The target was a DUF4176 domain-containing protein.

Target sequence: MKKFLPIGSVVLLKGGEKKVMICGRVQQKVDTNEIFDYSACYYPEGILDAKELFLFNNDDIENVFYIGMQDEEEFKFRKYIIEELSKVESVSE

Starting nanobody, numbered sequentially along its chain: QVQLQESGGGLVQPGGSLRLSCAASGFTLEGRRSSWVRQAPGEGREWVSSISAFGGRTYYDDSVKGRFTIARDNVKNTLYLLMDSLKSDDTAVYYCTTDKGHIVLANSEGVWGQGTQVTVSS

The two are predicted to dock like this:
Amino acid sequence: MKKFLPIGSVVLLKGGEKKVMICGRVQQKVDTNEIFDYSACYYPEGILDAKELFLFNNDDIENVFYIGMQDEEEFKFRKYIIEELSKVESVSE
Amino acid sequence: QVQLQESGGGLVQPGGSLRLSCAASGFTLEGRRSSWVRQAPGEGREWVSSISAFGGRTYYDDSVKGRFTIARDNVKNTLYLLMDSLKSDDTAVYYCTTDKGHIVLANSEGVWGQGTQVTVSS
């Protein structure tokens, strides 16, 4: 069962010293087929350069400092992306 | 001194197999997104495969999916690419590369190897 933090969540990545804020989920890296659980920008600076977002997965998260807003719209979207991601991840390597 | 050194390339017939190795020195591969990238003569570099910094999640370009396997051995500090069912279109110089630090950035690549030639010809 896949779990997602909502956008707006603030986390620290393993090996990192600066917090990042989740701004996207189920994100593909440019010019590859890599799909990551999250994209993020620096906290509190925000998006300084749209080409320099952090891409990472749940396993890369060390600490969660803040969980973003969760309402009916978020829960519906979360369910949708979990279903879509499960279709892609069913292909064995 | 941070270095990646590829080996294991060579000449092989279509349908054959090769295992590429990429030894890291001066830093640890564990905790870094690592990739194989190839370049055919007269062409740009093409991403082939990646392995995540943590958790061992692997990714492949559609052209190699099912034929190539990426692996990382943290004890030997070495990245591998096992290539099966090789085709003439796989002929290229193969480079290994890692992202800077432990965080994957869009359009960011940090350390590169020198490359190893793979030639598939009948």

All structures and binding outcomes described here were computed, and none has been confirmed by experiment.

## Trial 1: L105→R

Predicted binding strength for the L105→R variant seemed level with that of the starting design. In the binder's CDR3 loop, L105 had rested against target F54. Arginine kept that contact and added a salt bridge to target E52, while the pose shifted and binder A106 settled against target L53. The added contacts brought no clear benefit, so the starting sequence remained the working design.

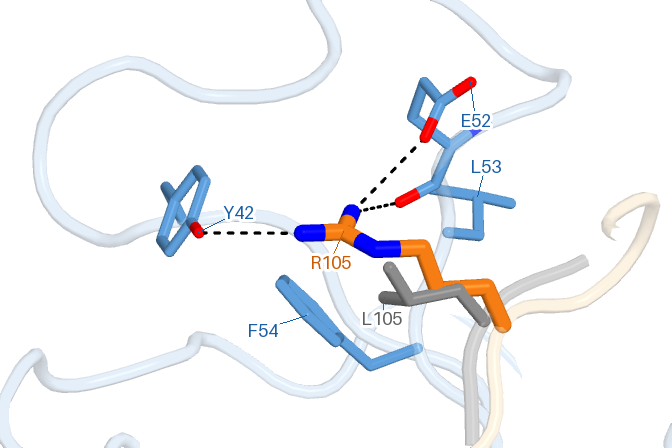
L105→R, with the old side chain in gray, the new one in orange, and target Y42, E52, L53 and F54 in blue. These views use one predicted model apiece and draw its polar contacts as dashes; the text goes by what most predictions agree on, which may be fewer bonds.

## Trial 2: S52→K

Following S52→K, the binder was predicted to bind more strongly. In CDR2, S52 had only grazed target N57, whereas the longer, positively charged lysine formed salt bridges with target D59 and D60. Pairing with this acidic patch probably explained the gain, although the pose also shifted, moving binder R33 away from the like charge of target K29. The mutation was carried forward.

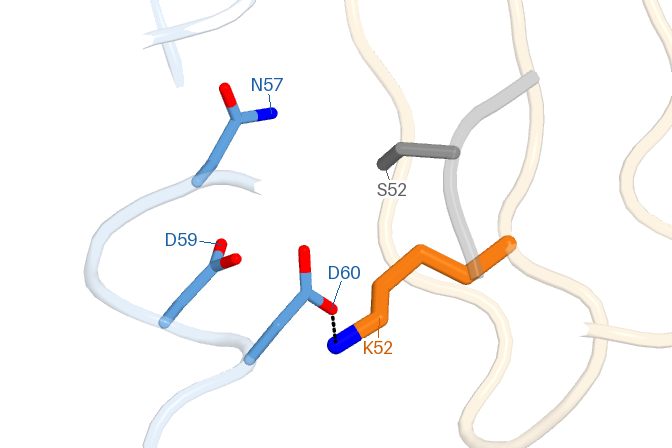
S52→K beside target N57, D59 and D60.

## Trial 3: R33→H and T58→S

The pair R33→H and T58→S gave essentially no change in predicted binding from the working design. In CDR1, histidine replaced the salt bridge to target E34 with a hydrogen bond and still lay against target F36, suggesting that a full positive charge was dispensable here. Neither threonine nor serine at CDR2 position 58 made steady contact with the target. Neither mutation was kept.

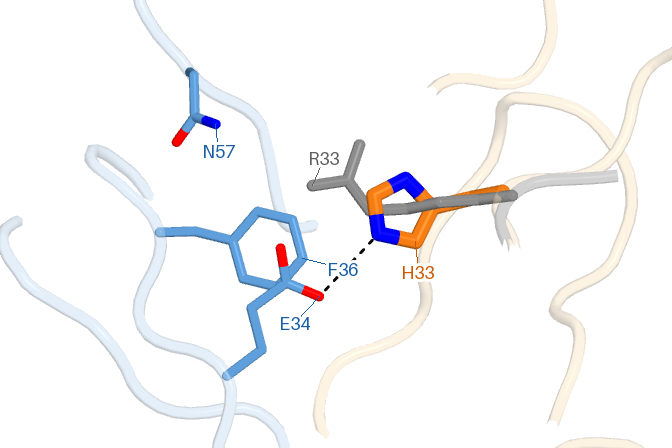
R33→H with target E34, F36 and N57.

## Trial 4: H102→M

In the presence of H102→M, modelled binding appeared greatly diminished. H102, in CDR3, had only brushed target G15, yet the variant could not be placed reliably on the target. So faint a contact does not explain so large a loss. Histidine was retained.

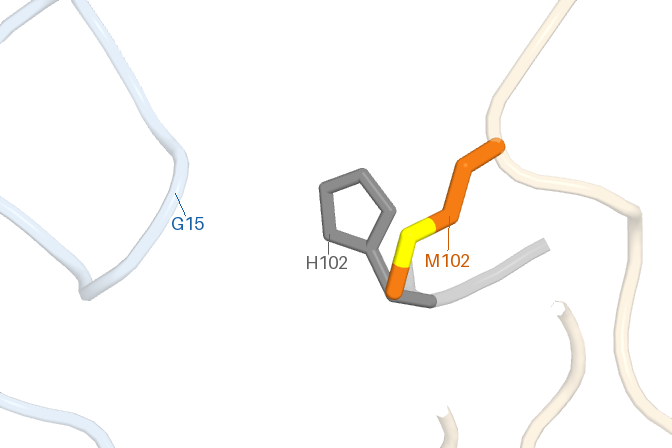
H102→M near target G15, with the variant overlaid on the earlier pose.

## Trial 5: Y59→D

Compared with the working design, Y59→D was predicted to reduce affinity sharply. The CDR2 tyrosine had formed a hydrogen bond with target D59, and the variant had no dependable binding pose. Aspartate was probably too short to keep that bond, and it brought negative charge toward an acidic surface. The mutation was discarded.

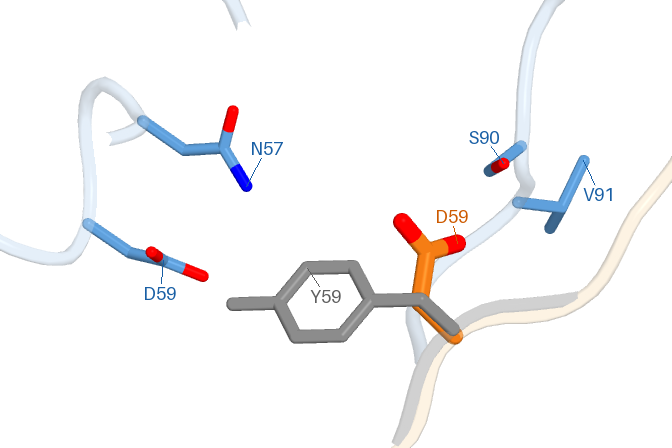
Binder Y59→D superimposed on the earlier pose, with target N57, D59, S90 and V91.

## Trial 6: S108→I

According to the model, S108→I probably lowered affinity by a wide margin. S108, in CDR3, had used its backbone to hydrogen-bond with target K29, and no convincing complex emerged with isoleucine. A side chain that branches close to the main chain restricts loop geometry, which may have disfavored that arrangement. Serine stayed in place.

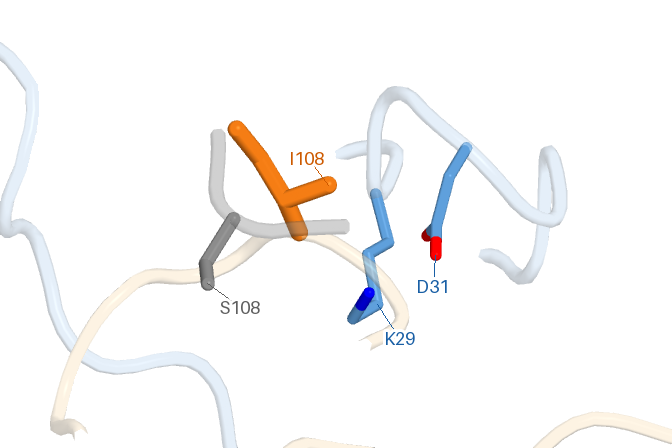
S108→I laid onto the earlier pose, beside target K29 and D31.

## Trial 7: T97→L

Computed binding strength for the T97→L variant seemed lower than for the working design. At the base of CDR3, T97 had scarcely reached target D31 and T32. Leucine made firmer contact with T32, but hydrogen bonds disappeared between binder A106 and target V30, and from binder G110 and W112 to target D31. The extra bulk seemed to gain local packing at its neighbors' expense, and it was not kept.

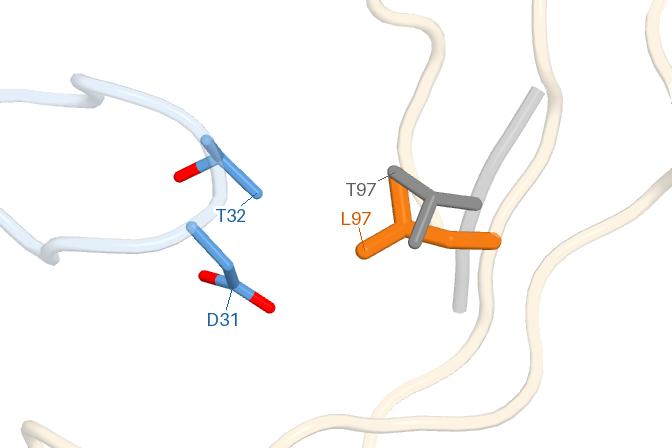
T97→L next to target D31 and T32.

## Trial 8: R57→Q and Y59→S

Following R57→Q and Y59→S, the binder was expected to bind far more weakly. Both CDR2 residues had engaged target D59, arginine through a salt bridge and tyrosine through a hydrogen bond. The variant lacked a trustworthy pose, plausibly because glutamine removed the charge and serine shortened the reach. Their separate effects could not be distinguished, and both were dropped.

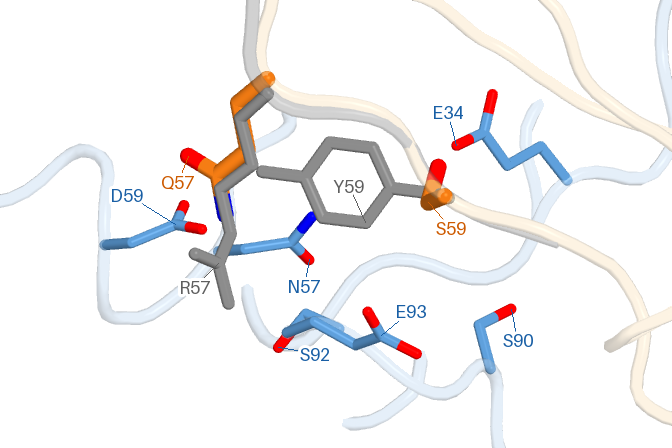
R57→Q and Y59→S overlaid on the earlier pose, with target residues including N57, D59 and E93.

## Trial 9: V104→W

V104→W marked a large regression from the working design in predicted binding. In CDR3, V104 had nestled against target K29, F36 and L55, while its main chain hydrogen-bonded to that of L55. The variant could not be positioned with confidence. Tryptophan's large ring system probably crowded the site and kept the two backbones apart, and the mutation was rejected.

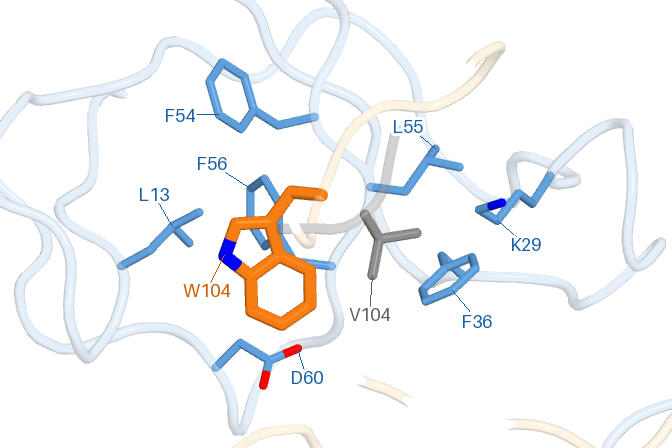
V104→W among target residues including K29, F36, F54 and L55.

## Trial 10: V104→A

With V104→A present, predicted binding appeared enhanced. Alanine gave up packing against target L55 but preserved the backbone hydrogen bond to it, along with the contacts to target K29 and F36. Farther along CDR3, N107 gained a hydrogen bond to the backbone of target A50. Together with the tryptophan result, this suggested a tight site where a small side chain let the loop sit more comfortably. A104 joined K52 in the working design.

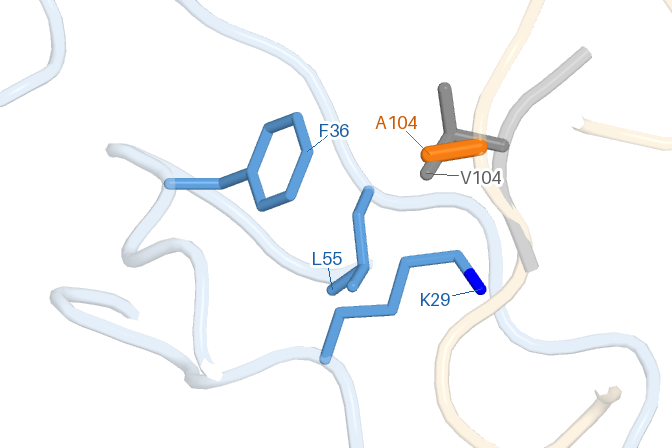
V104→A with target K29, F36 and L55.

## Trial 11: R57→W

Relative to the working design, R57→W was predicted to reduce affinity severely. The CDR2 arginine had lain against target D59 and formed a salt bridge with it, and no reliable complex was obtained with tryptophan. A bulky, uncharged ring was presumably a poor match for this acidic patch, although size and charge had changed together. Arginine was retained.

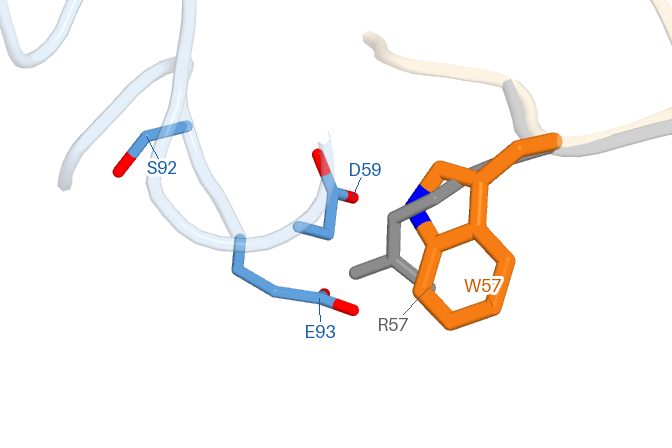
R57→W superimposed on the earlier pose, near target D59, S92 and E93.

## Trial 12: N107→R and S108→M

Per the model, N107→R with S108→M probably did not alter affinity. In CDR3, arginine exchanged a hydrogen bond to the backbone of target A50 for packing against A50 and K51. Methionine lost serine's hydrogen bond to the backbone of target K51 but kept its own main-chain bond to target K29. Its tolerance here hinted that isoleucine's branching, more than its hydrophobicity, had caused the earlier loss. Neither mutation was adopted.

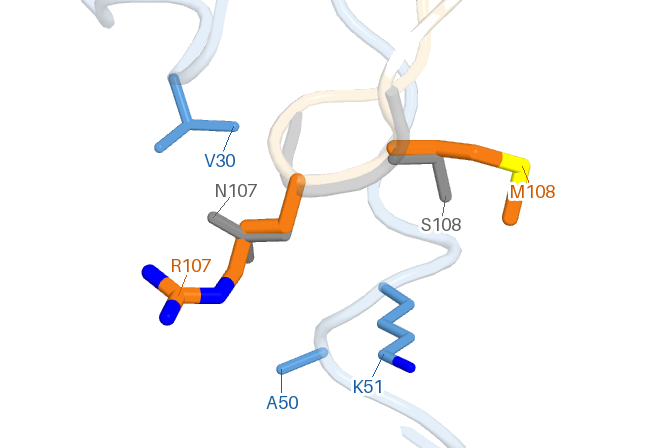
N107→R and S108→M beside target V30, A50 and K51.

## Trial 13: S35→L

Modelled binding strength for the S35→L variant fell below that of the working design. In CDR1, S35 had made only glancing contact with target E34, while leucine pressed against target T32. Binder K52 gained a salt bridge to target D59, but binder W47 and A106 lost their hydrogen bonds to target E34 and V30, respectively. Binder E109 also approached the like charge of target D31. These costs apparently outweighed the gains, so serine stayed.

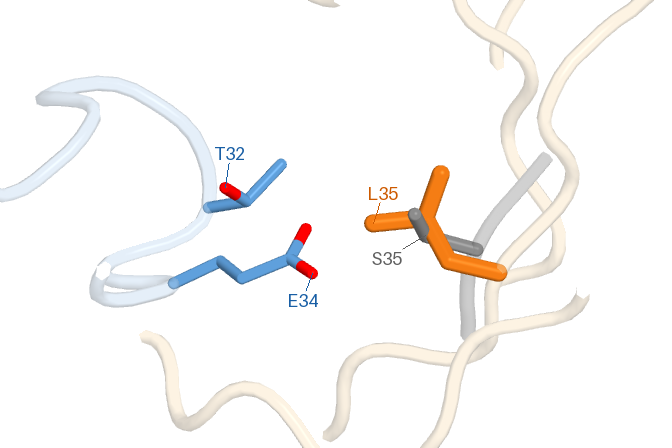
S35→L with target T32 and E34.

## Trial 14: K52→Q

After K52→Q, the binder was predicted to hold the target much more weakly. In the working design, this CDR2 lysine had formed a salt bridge with target D60, and the variant found no well-defined pose. Glutamine is fairly long and can donate hydrogen bonds, but it is neutral, which pointed to charge as the useful property. Lysine was kept.

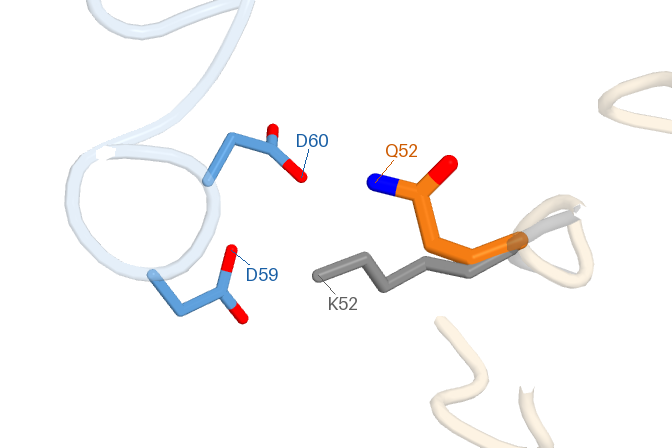
K52→Q laid onto the earlier pose, beside target D59 and D60.

## Trial 15: S50→R

S50→R produced a steep decline in computed binding from the working design. The small CDR2 serine had hydrogen-bonded to target E34, and the arginine variant could not be placed with any certainty. Although arginine complements glutamate in charge, binder R33 and W47 already bordered E34, so there was probably too little room. The mutation was set aside.

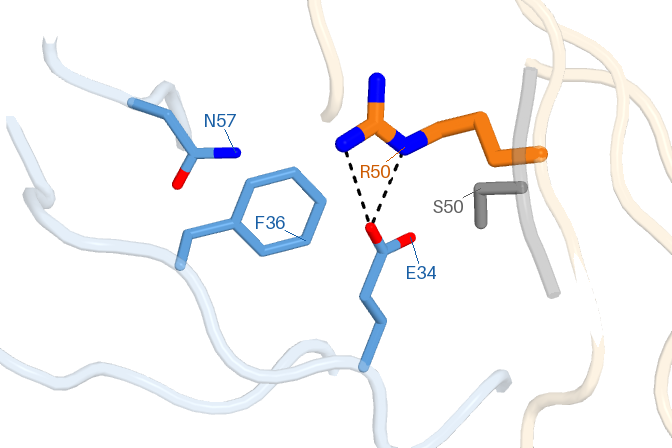
S50→R near target E34, F36 and N57.

## Trial 16: K52→G

In the presence of K52→G, predicted binding appeared strongly diminished. Glycine removed the side chain that had paired with target D60, and no credible pose remained. Added flexibility in CDR2 may have contributed, but serine, glutamine and glycine had now all fared worse than lysine, consistent with a preference for positive charge. The working design was unchanged.

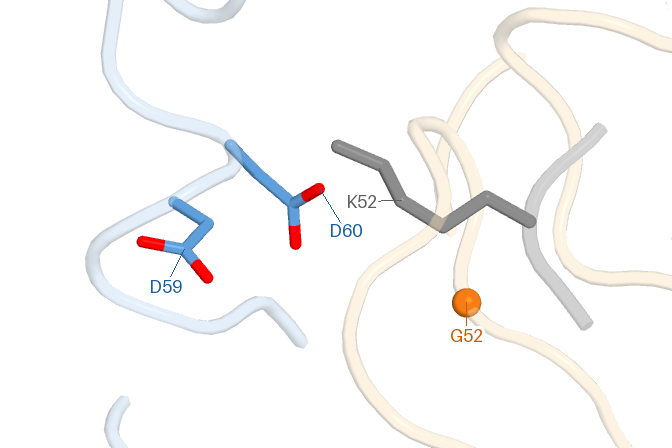
K52→G with target D59 and D60.

## Trial 17: D99→E and L105→R

Compared with the working design, D99→E with L105→R was predicted to enhance affinity. In CDR3, the longer glutamate preserved aspartate's salt bridge to target K29. L105 had leaned on target E52 and F54; arginine kept the F54 contact, hydrogen-bonded to the backbone of E52, and used its own backbone to bond with target K29.

Elsewhere, binder K52 gained a salt bridge to target D59, and binder D62 and H102 gained contacts with target S90 and K14, respectively. Contacts from binder A104, A106 and N107 to target K29, V30 and A50 were lost. L105→R alone had been neutral in a different background, and D99→E was never tested alone, so the credit belonged to the pair. Both were carried forward.

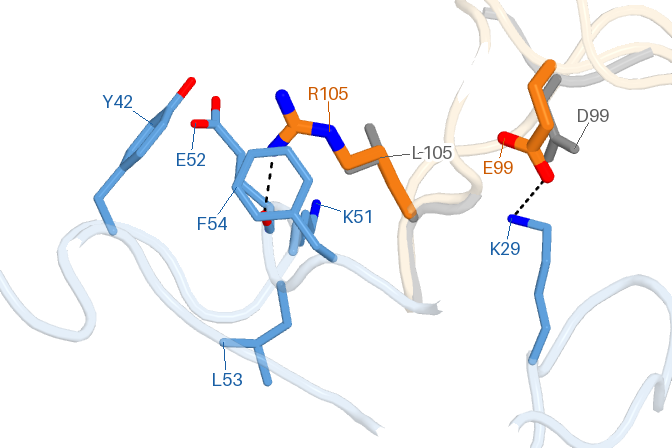
D99→E and L105→R among target residues including K29, E52 and F54.

## Trial 18: S35→R and R57→H

By the model's estimate, S35→R with R57→H probably left affinity unchanged. In CDR1, arginine turned a marginal contact with target E34 into a salt bridge and rested against target T32. In CDR2, histidine lost the salt bridges to target D59 and E93 and hardly reached D59. Binder E109 also drew near the like charge of target E52. Gains and losses may have cancelled, and neither mutation was kept.

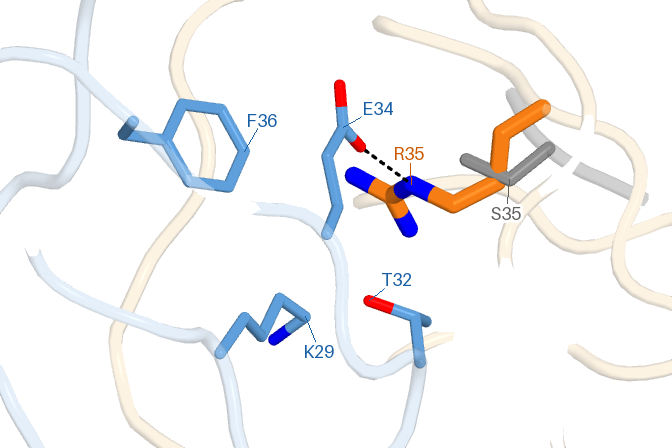
S35→R beside target K29, T32, E34 and F36.

## What the target wants from a binder

The best design carried S52→K, D99→E, V104→A and L105→R. Its predicted binding was far better than that of the starting nanobody, although confidence in its modelled interface was only moderate.

Final sequence: QVQLQESGGGLVQPGGSLRLSCAASGFTLEGRRSSWVRQAPGEGREWVSSIKAFGGRTYYDDSVKGRFTIARDNVKNTLYLLMDSLKSDDTAVYYCTTEKGHIARANSEGVWGQGTQVTVSS

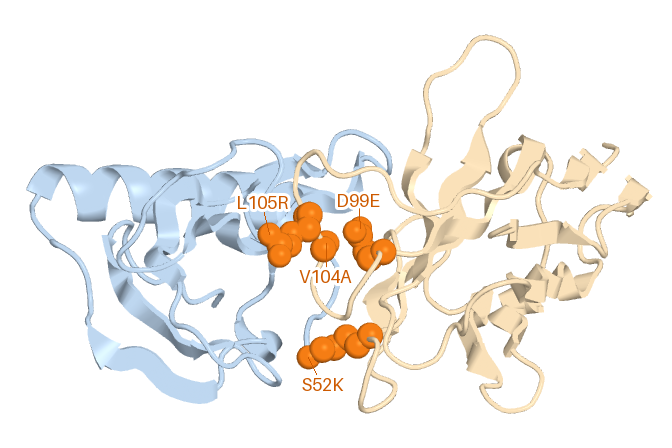
The whole final complex, with the target in pale blue, the binder in pale orange, and side chains that differ from the start as orange spheres.

The predictions favored positive charge and hydrogen-bond donors in CDR2, facing target D59, D60 and E93. Lysine at binder position 52 had the clearest support, accompanied by R57 and Y59. Loss of R57 was tolerated only when histidine replaced it alongside S35→R. Target E34 was held by binder R33, W47 and a small, polar S50.

In CDR3, the predictions favored a small side chain at position 104, with A104 and A106 pairing their backbones with target L55 and L53. Binder I103 supplied hydrophobic packing against target L13 and F54. E99 and R105 were favored together, the acid meeting target K29 and the arginine reaching target E52 and F54.

The predictions argued against neutral residues at binder position 52, aspartate at 59, tryptophan at 57 or 104, arginine at 50, leucine at 35 or 97, isoleucine at 108, and methionine at 102. Complementary charge seemed most useful where there was room for it and the surrounding hydrogen bonds survived.